# A helical minibinder against a bacterial copper-binding protein

Target, a bacterial four-helix bundle copper-binding protein: MAHQHQSCIDACVRCAQECEWCANQCLGEMPECARLCVDCADACWSCTAFMSRDSEFSPELCDICATICDACAAECEKHDNEHCRRCAEACRRCAEECRKMSKTASTRQQPAGATR

Starting binder, 79 residues: QSSSFDEEAFDRLEESVDEFAERMERILRRLLERLSSSGNGDEKKKEEVESFLKAMKKYAKRRKEFYREVREEKKREAS

The two are predicted to dock like this:
Amino acid sequence: MAHQHQSCIDACVRCAQECEWCANQCLGEMPECARLCVDCADACWSCTAFMSRDSEFSPELCDICATICDACAAECEKHDNEHCRRCAEACRRCAEECRKMSKTASTRQQPAGATR
Amino acid sequence: QSSSFDEEAFDRLEESVDEFAERMERILRRLLERLSSSGNGDEKKKEEVESFLKAMKKYAKRRKEFYREVREEKKREAS
């Protein structure tokens, strides 16, 4: 069954997988990259879980996840290797989807006609 | 003892909520440090991260309350 937020869920799962692989490949050589990739993977797995449960906190977590994904992509882009390039690409795509998700929360939190 | 392994499973569920909240707090605090040290005035993102840290405490509390309610229901059904 396709979930309401399936596009964002798919992007988060893909990003988490690439970040897990990149973190493993960065061990011992690029510790800052490895740490950031682990953080990003954890955030993406968490977003997947929250969206799958239709949590009321999904838009806020996705906004945070987008920020983490941008940071991870920027770090990975400093390195010239395949796992960092793949990870950066997945992170940029995931951040894009997460921003769409967080904008849904903004619309929902901005009541039309100044309702309280 | 009348307690079953089901109670132990609920203890682990509550522990898992605390473990998640703790892990996310560490990630978010590292993010705040990165946002601060970059010298960029991304104050809106910093506020959003700080707001989510507060929301995480509420989430953890509500999730554990839910597990405790289910636990009490199952405990009554077993007695």
């Amino acid at each position: 069954m396709a979930h309401q937020h399936q596009s964002c869920i798919d992007a988060c799962v893909r990003c988490a997988q690439e970040c897990e692989w990149c973190a493993n490949q960065c061990l011992g050589e690029m510790p800052e990259c490895a740490r950031l990739c682990v953080d990003c993977a954890d955030a993406c797995w968490s977003c997947t879980a929250f969206m799958s449960r239709d949590s009321e906190f999904s838009p806020e977590l996705c906004d945070i996840c987008a920020t983490i994904c941008d940071a991870c992509a920027a770090e990975c882009e400093k390195h010239d290797n395949e796992h960092c390039r793949r990870c950066a690409e997945a992170c940029r795509r995931c951040a894009e989807e997460c921003r769409k998700m967080s904008k849904t929360a903004s619309t929902r939190q901005q009541p039309a006609g100044a309702t309280r | 003892q009348s307690s079953s392994f089901d109670e132990e499973a609920f203890d682990r569920l509550e522990e898992s909520v605390d473990e998640f909240a703790e892990r996310m707090e560490r990630i978010l605090r590292r993010l705040l440090e990165r946002l601060s040290s970059s010298g960029n005035g991304d104050e809106k993102k910093k506020e959003e991260v700080e707001s989510f840290l507060k929301a995480m405490k509420k989430y953890a509390k509500r999730r554990k309350e839910f597990y405790r309610e289910v636990r009490e229901e199952k405990k009554r059904e077993a007695s």

The site lay mostly on the target's helices. Target residues A43, F50, F57, L61, I64 and I68 formed a nonpolar stretch, bordered by acidic residues including E32, D39, D42, E60 and D63, and by the basic R35, R53 and K78. The binder faced it with two helices.

All structures and binding effects described here came from calculation, not experiment. Each variant was made from, and compared with, the template, meaning the best design up to that point. Changed positions always refer to the binder.

## The nonpolar stretch and its acidic border

The first variant changed F to I at position 52, in helix 2, where the ring had rested against target E60, L61 and I64. Predicted binding was reduced. The binder could not be placed reliably on the target, perhaps because the smaller, branched isoleucine could not cover the same surface.

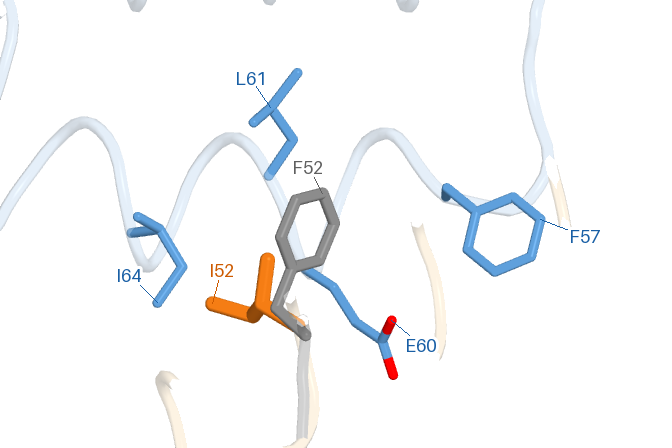
F (gray) to I (orange) at position 52, overlaid on the template's pose, with target F57, E60, L61 and I64 in blue. Each close-up shows one of several predicted models, with close polar atoms joined by dashes; the text counts only contacts that most of the models share.

In helix 1, M to A at position 24 shortened a side chain that had only grazed target S46 and L61. The calculation disfavored it and gave no dependable pose. Even with such light contacts, methionine may have filled space that alanine left empty.

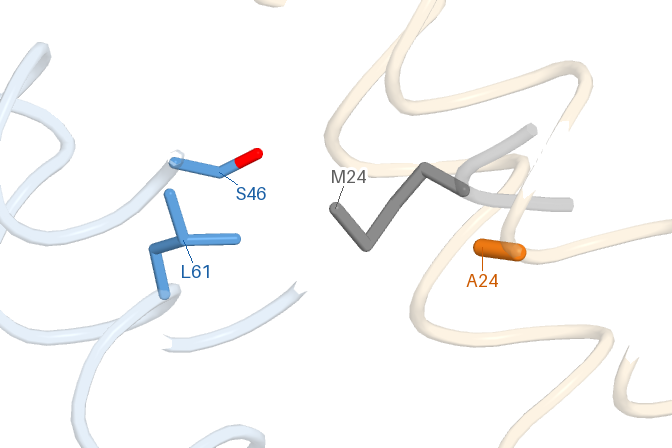
M to A at position 24, with target S46 and L61.

The change of I to E at position 27 replaced a residue lying against target D39 and D42. The predicted effect was negative, and the binding geometry was uncertain. A carboxylate beside two aspartates would probably have been repelled.

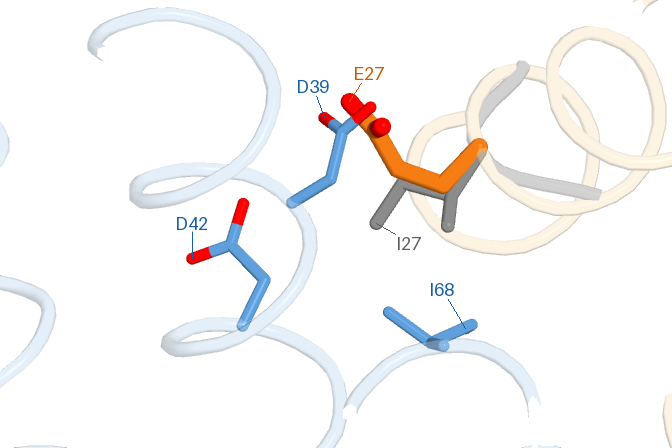
I to E at position 27, overlaid on the template's pose, with target D39, D42 and I68.

Next came E to Y at position 48, where the glutamate had sat near the like charge of target D63. This variant was inferior by the score and had no reliable pose. Removing the negative charge was apparently not enough, at least with a bulky ring in its place.

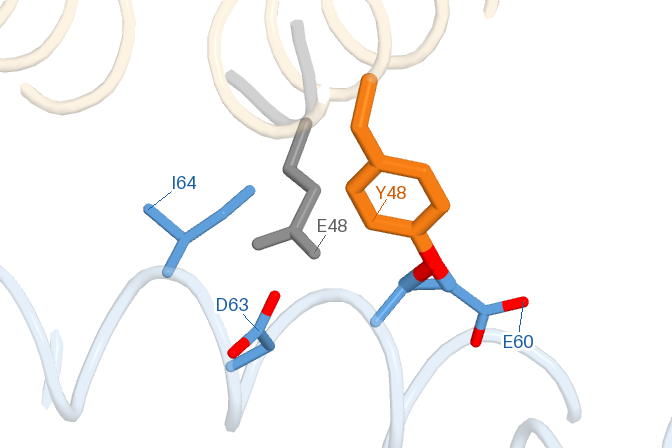
E to Y at position 48, with target E60, D63 and I64.

One variant combined L to I at position 31 with V to N at position 49. The leucine had leaned on target T67 and I68, while the valine had brushed target I64. Predicted binding was reduced, and no clear arrangement emerged. Both new residues suit helices less well than leucine does, and asparagine is polar, but the cause could not be assigned to either.

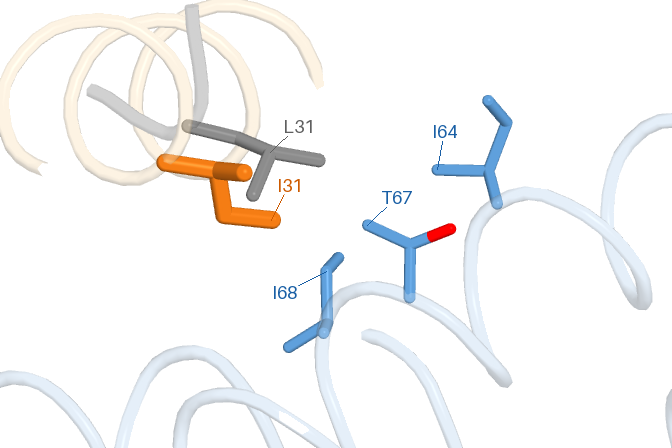
L to I at position 31, overlaid on the template's pose, with target I64, T67 and I68.

Changing F to S at position 20 replaced a ring that had lain against target S46 and F50. The variant was disfavored by the calculation. Its placement was uncertain, plausibly because a small polar group could not replace the contact between aromatic rings.

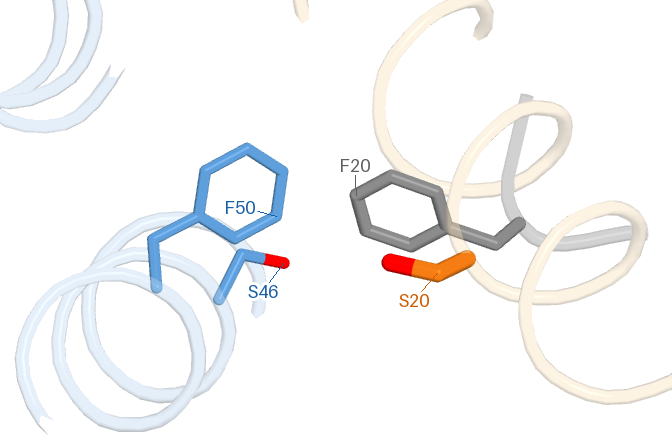
F to S at position 20, with target S46 and F50.

Another pair was M to F at position 24 and A to I at position 55. The methionine had lightly touched target S46 and L61, and the alanine had met target F57. Predicted binding was greatly improved, and both changes entered the template. Binder F24 nestled among target A43, L61, I64 and I68, binder I55 reached target F57 and E60, and binder K58 gained contact with target F57. The larger nonpolar side chains probably filled the interface better, although neither change was tested alone.

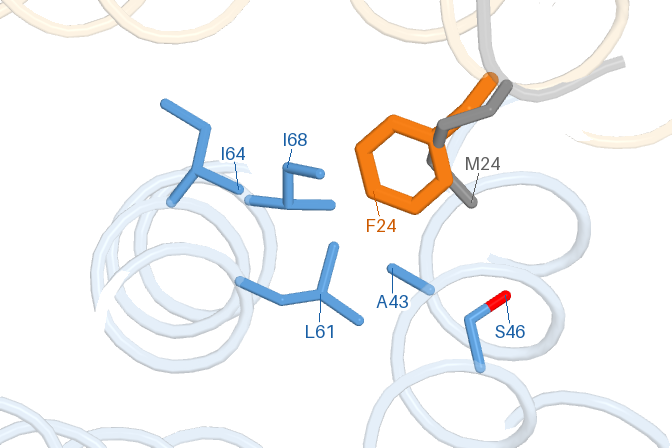
M to F at position 24, with target A43, S46, L61, I64 and I68.

## Around target D39, D63 and I64

On this template, E to I at position 48 put a nonpolar residue where the acid had neighbored target D63. The predicted effect was strongly negative, with no trustworthy pose. As with tyrosine, a largely hydrophobic side chain may have been a poor match for this charged edge.

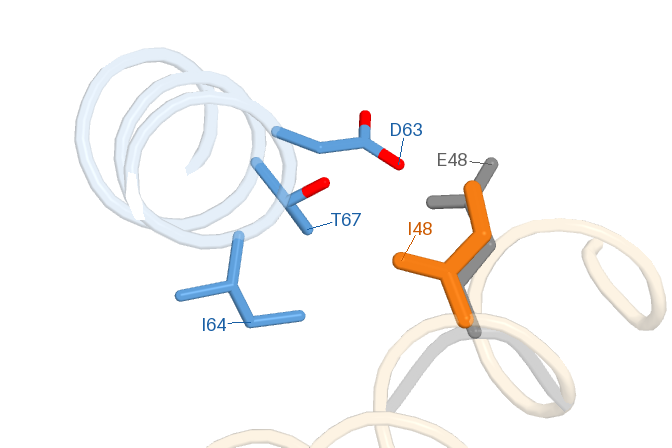
E to I at position 48, with target D63, I64 and T67.

The next variant joined I to R at position 27 with E to N at position 48, replacing residues that had touched target D39 and approached target D63, respectively. It was far inferior by the score and could not be positioned with confidence. Arginine might have been expected to suit the aspartate, so lost nonpolar packing was one possible cause, and the asparagine another.

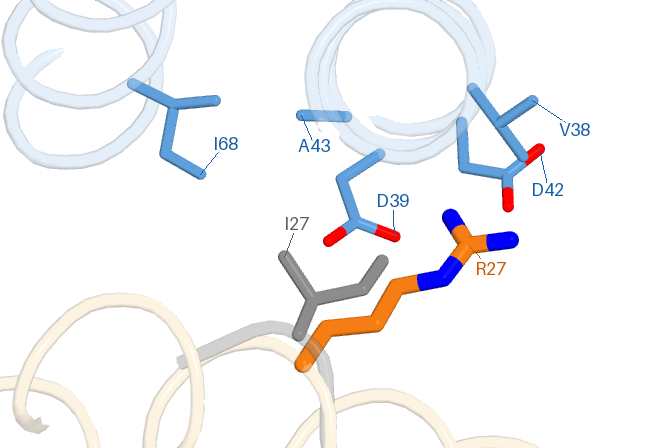
I to R at position 27, overlaid on the template's pose, with target V38, D39, D42, A43 and I68.

Two tyrosines came in together, F to Y at position 20 and E to Y at position 48. The phenylalanine had contacted target S46 and F50, and the glutamate had been near target D63. Predicted binding was sharply reduced, leaving the pose unresolved. Binder Y48 had already been disfavored on the starting design, so the extra hydroxyl at position 20 was not necessarily responsible.

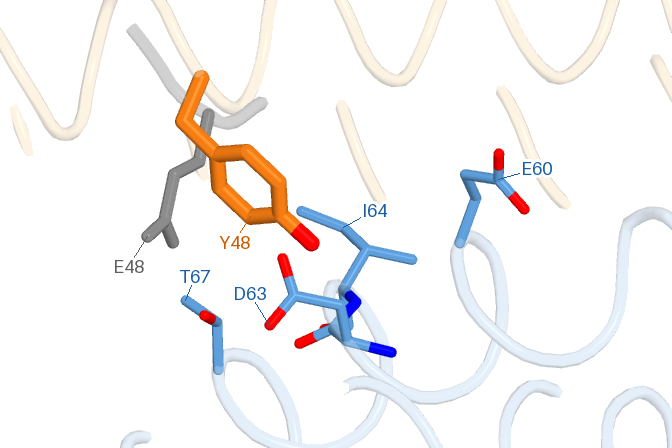
E to Y at position 48, overlaid on the template's pose, with target E60, D63, I64 and T67.

A single change, F to W at position 52, enlarged the ring that had covered target E60, L61 and I64. The calculation strongly disfavored it. Tryptophan formed a hydrogen bond to target D63 and lay against target I64 and T67, while binder L28 lost its contact with target I64. The larger ring seemed to have shifted away from target L61 and disturbed nearby packing, at a cost the hydrogen bond did not repay.

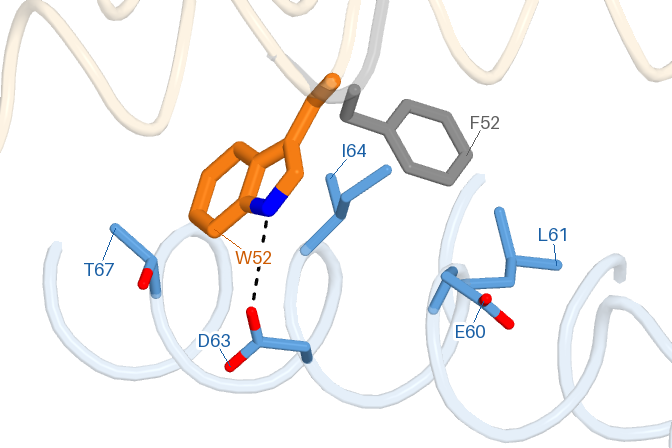
F to W at position 52, with target E60, L61, D63, I64 and T67.

F to W at position 52 was also paired with I to K at position 27. The old ring had met target E60, L61 and I64, and the isoleucine target D39. The predicted effect was strongly negative, and no convincing pose was found. Tryptophan alone could have accounted for this, and lysine did not rescue it.

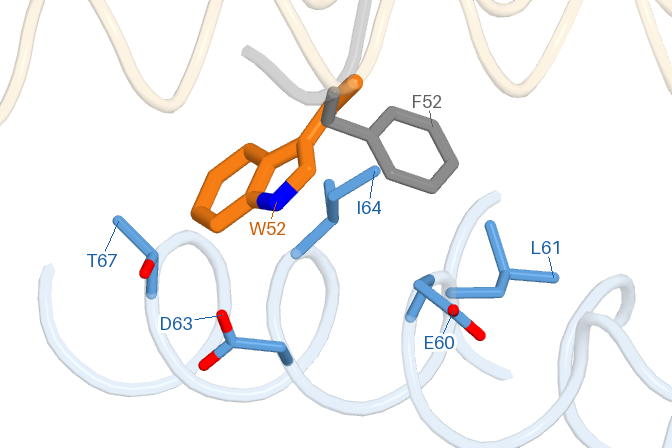
F to W at position 52 in the paired variant, with target E60, L61, D63, I64 and T67.

In helix 2, K to E at position 45 accompanied V to M at position 49. The lysine had skimmed target T67 and D70, and the valine had sat against target I64. Predicted binding was greatly reduced, with no dependable placement. Repulsion from target D70 or crowding by the longer methionine could have contributed.

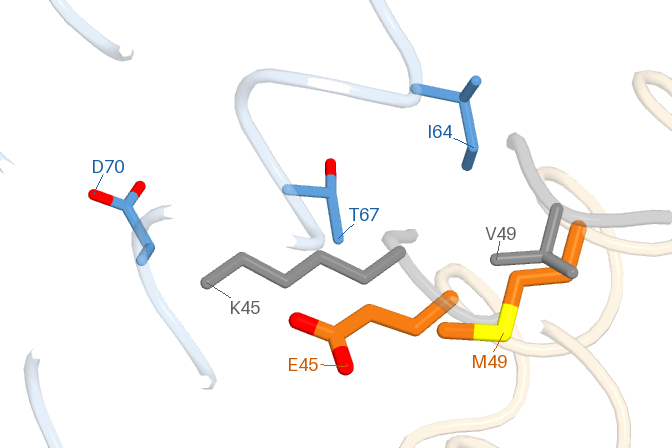
V to M at position 49 and K to E at position 45, with target I64, T67 and D70.

Another variant carried L to M at position 28 and E to Q at position 69. The leucine had pressed on target I64, and the glutamate had formed a salt bridge with R116 at the target's C terminus. The pair was far inferior by the score, and its geometry was uncertain. Neutral glutamine could not preserve a salt bridge, and flexible methionine may have packed less firmly.

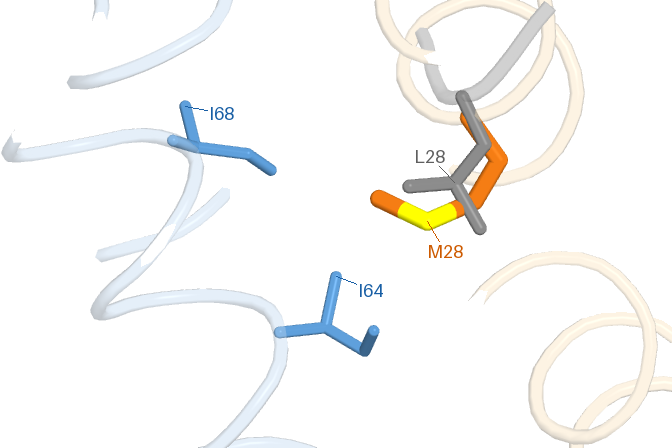
L to M at position 28, with target I64 and I68.

E to K at position 48 reversed the charge of the residue beside target D63. Predicted binding was improved, and this variant became the template. The lysine formed a salt bridge with target D63 and lay along both that residue and target I64. It probably turned repulsion into attraction, which none of the uncharged replacements could have done.

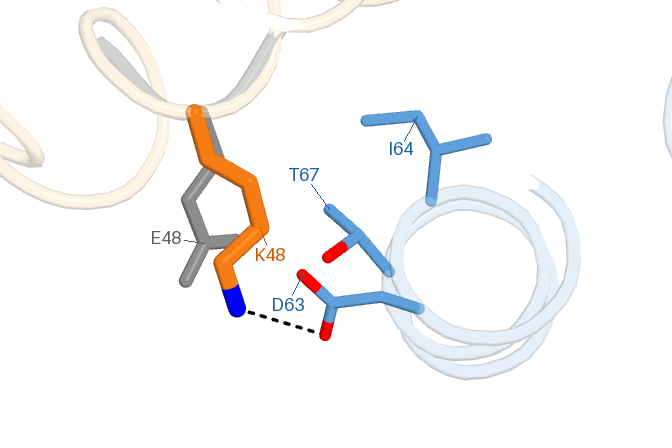
E to K at position 48, with target D63, I64 and T67.

Close by, V to A at position 49 was combined with S to R at position 51. The valine had contacted target I64, whereas the serine had no consistent partner on the target. The calculation disfavored the pair. Alanine only just reached target I64 and arginine found no lasting contact, although binder K48 gained a hydrogen bond to target T67. Thinner packing at position 49 seemed the likelier cause, but it was not isolated.

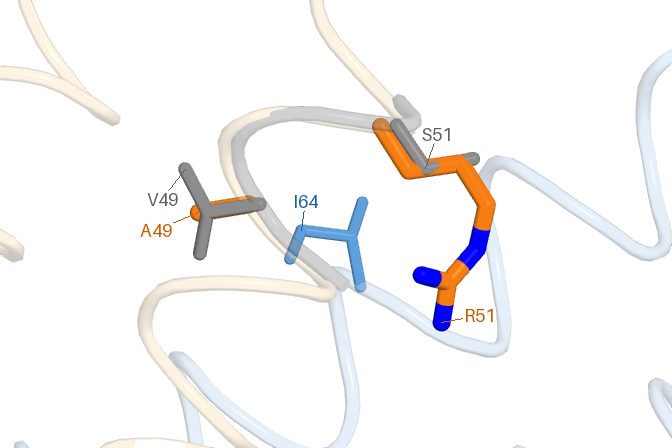
V to A at position 49 and S to R at position 51, with target I64.

## The outer contacts of helix 1

R to E at position 30 came with R to K at position 34. Binder R30 had formed a salt bridge with target D39 while resting against the similarly charged target R35. Binder R34 had bridged target E32 and E75, touched target L36 and lain near target K78. Predicted binding was greatly reduced. The glutamate paired with target R35 but sat near the negative target D39, and the lysine engaged only target E32. Binder K48 also lost its packing against target I64. The pair appeared to exchange one repulsion for another while giving up arginine's broader reach.

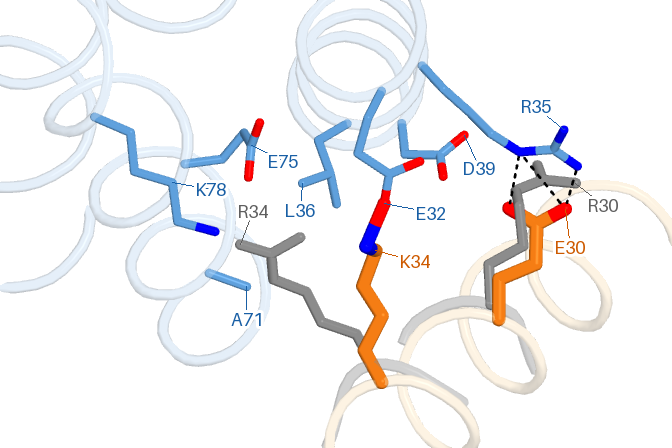
R to K at position 34 and R to E at position 30, with target E32, R35, L36, D39, E75 and K78.

F to Q at position 20 was combined with F to Y at position 66. The first ring had met target S46 and F50, and the second target R116. The predicted effect was strongly negative. Tyrosine kept the contact with target R116, but glutamine merely grazed target S46, F50 and R53. Binder F24 and R63 lost their packing against target I68 and R53, respectively, while binder I27 gained contact with target D42. Loss of the ring at position 20 was a plausible cause, consistent with the serine variant, though the tyrosine could not be excluded.

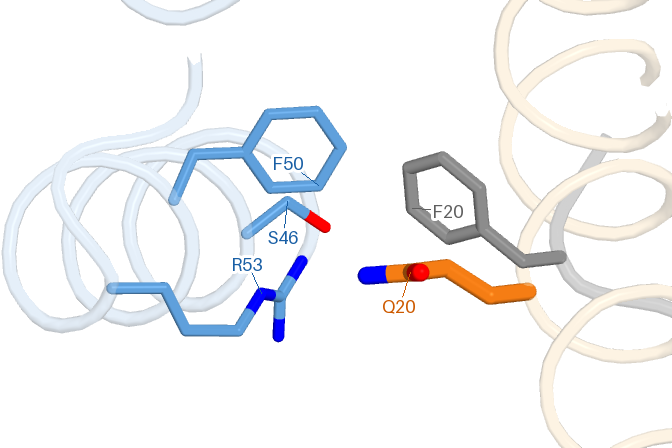
F to Q at position 20, with target S46, F50 and R53.

## The whole interface

The best design carried M to F at position 24, E to K at position 48 and A to I at position 55. Its predicted binding was greatly improved over the start, and its interface was modelled with confidence.

Final binder: QSSSFDEEAFDRLEESVDEFAERFERILRRLLERLSSSGNGDEKKKEKVESFLKIMKKYAKRRKEFYREVREEKKREAS

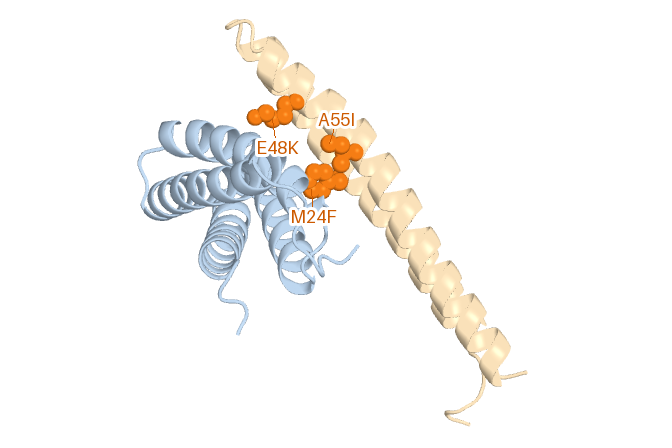
The final complex, with the target in pale blue, the binder in pale orange and the side chains that differ from the start as orange spheres.

The predictions favored a closely fitted nonpolar center, with binder F20 against target F50, and binder F24 and F52 over target L61 and I64. Binder I55, which arrived together with F24, lay on target F57 alongside binder Y59. Aliphatic residues at positions 27, 28 and 49 completed this surface, although the last two were only changed in pairs. At the acidic border, the calculation favored lysine at position 48 facing target D63, and retention of the arginine pair at positions 30 and 34 facing target D39, E32 and E75.

The predictions argued against small side chains at positions 20 and 24, an acid at 27, tyrosine or isoleucine at 48, and isoleucine or tryptophan at 52. Overall, they favored filling the nonpolar stretch without displacing existing contacts, and placing positive charge where it could pair with the target's acids without giving up that packing.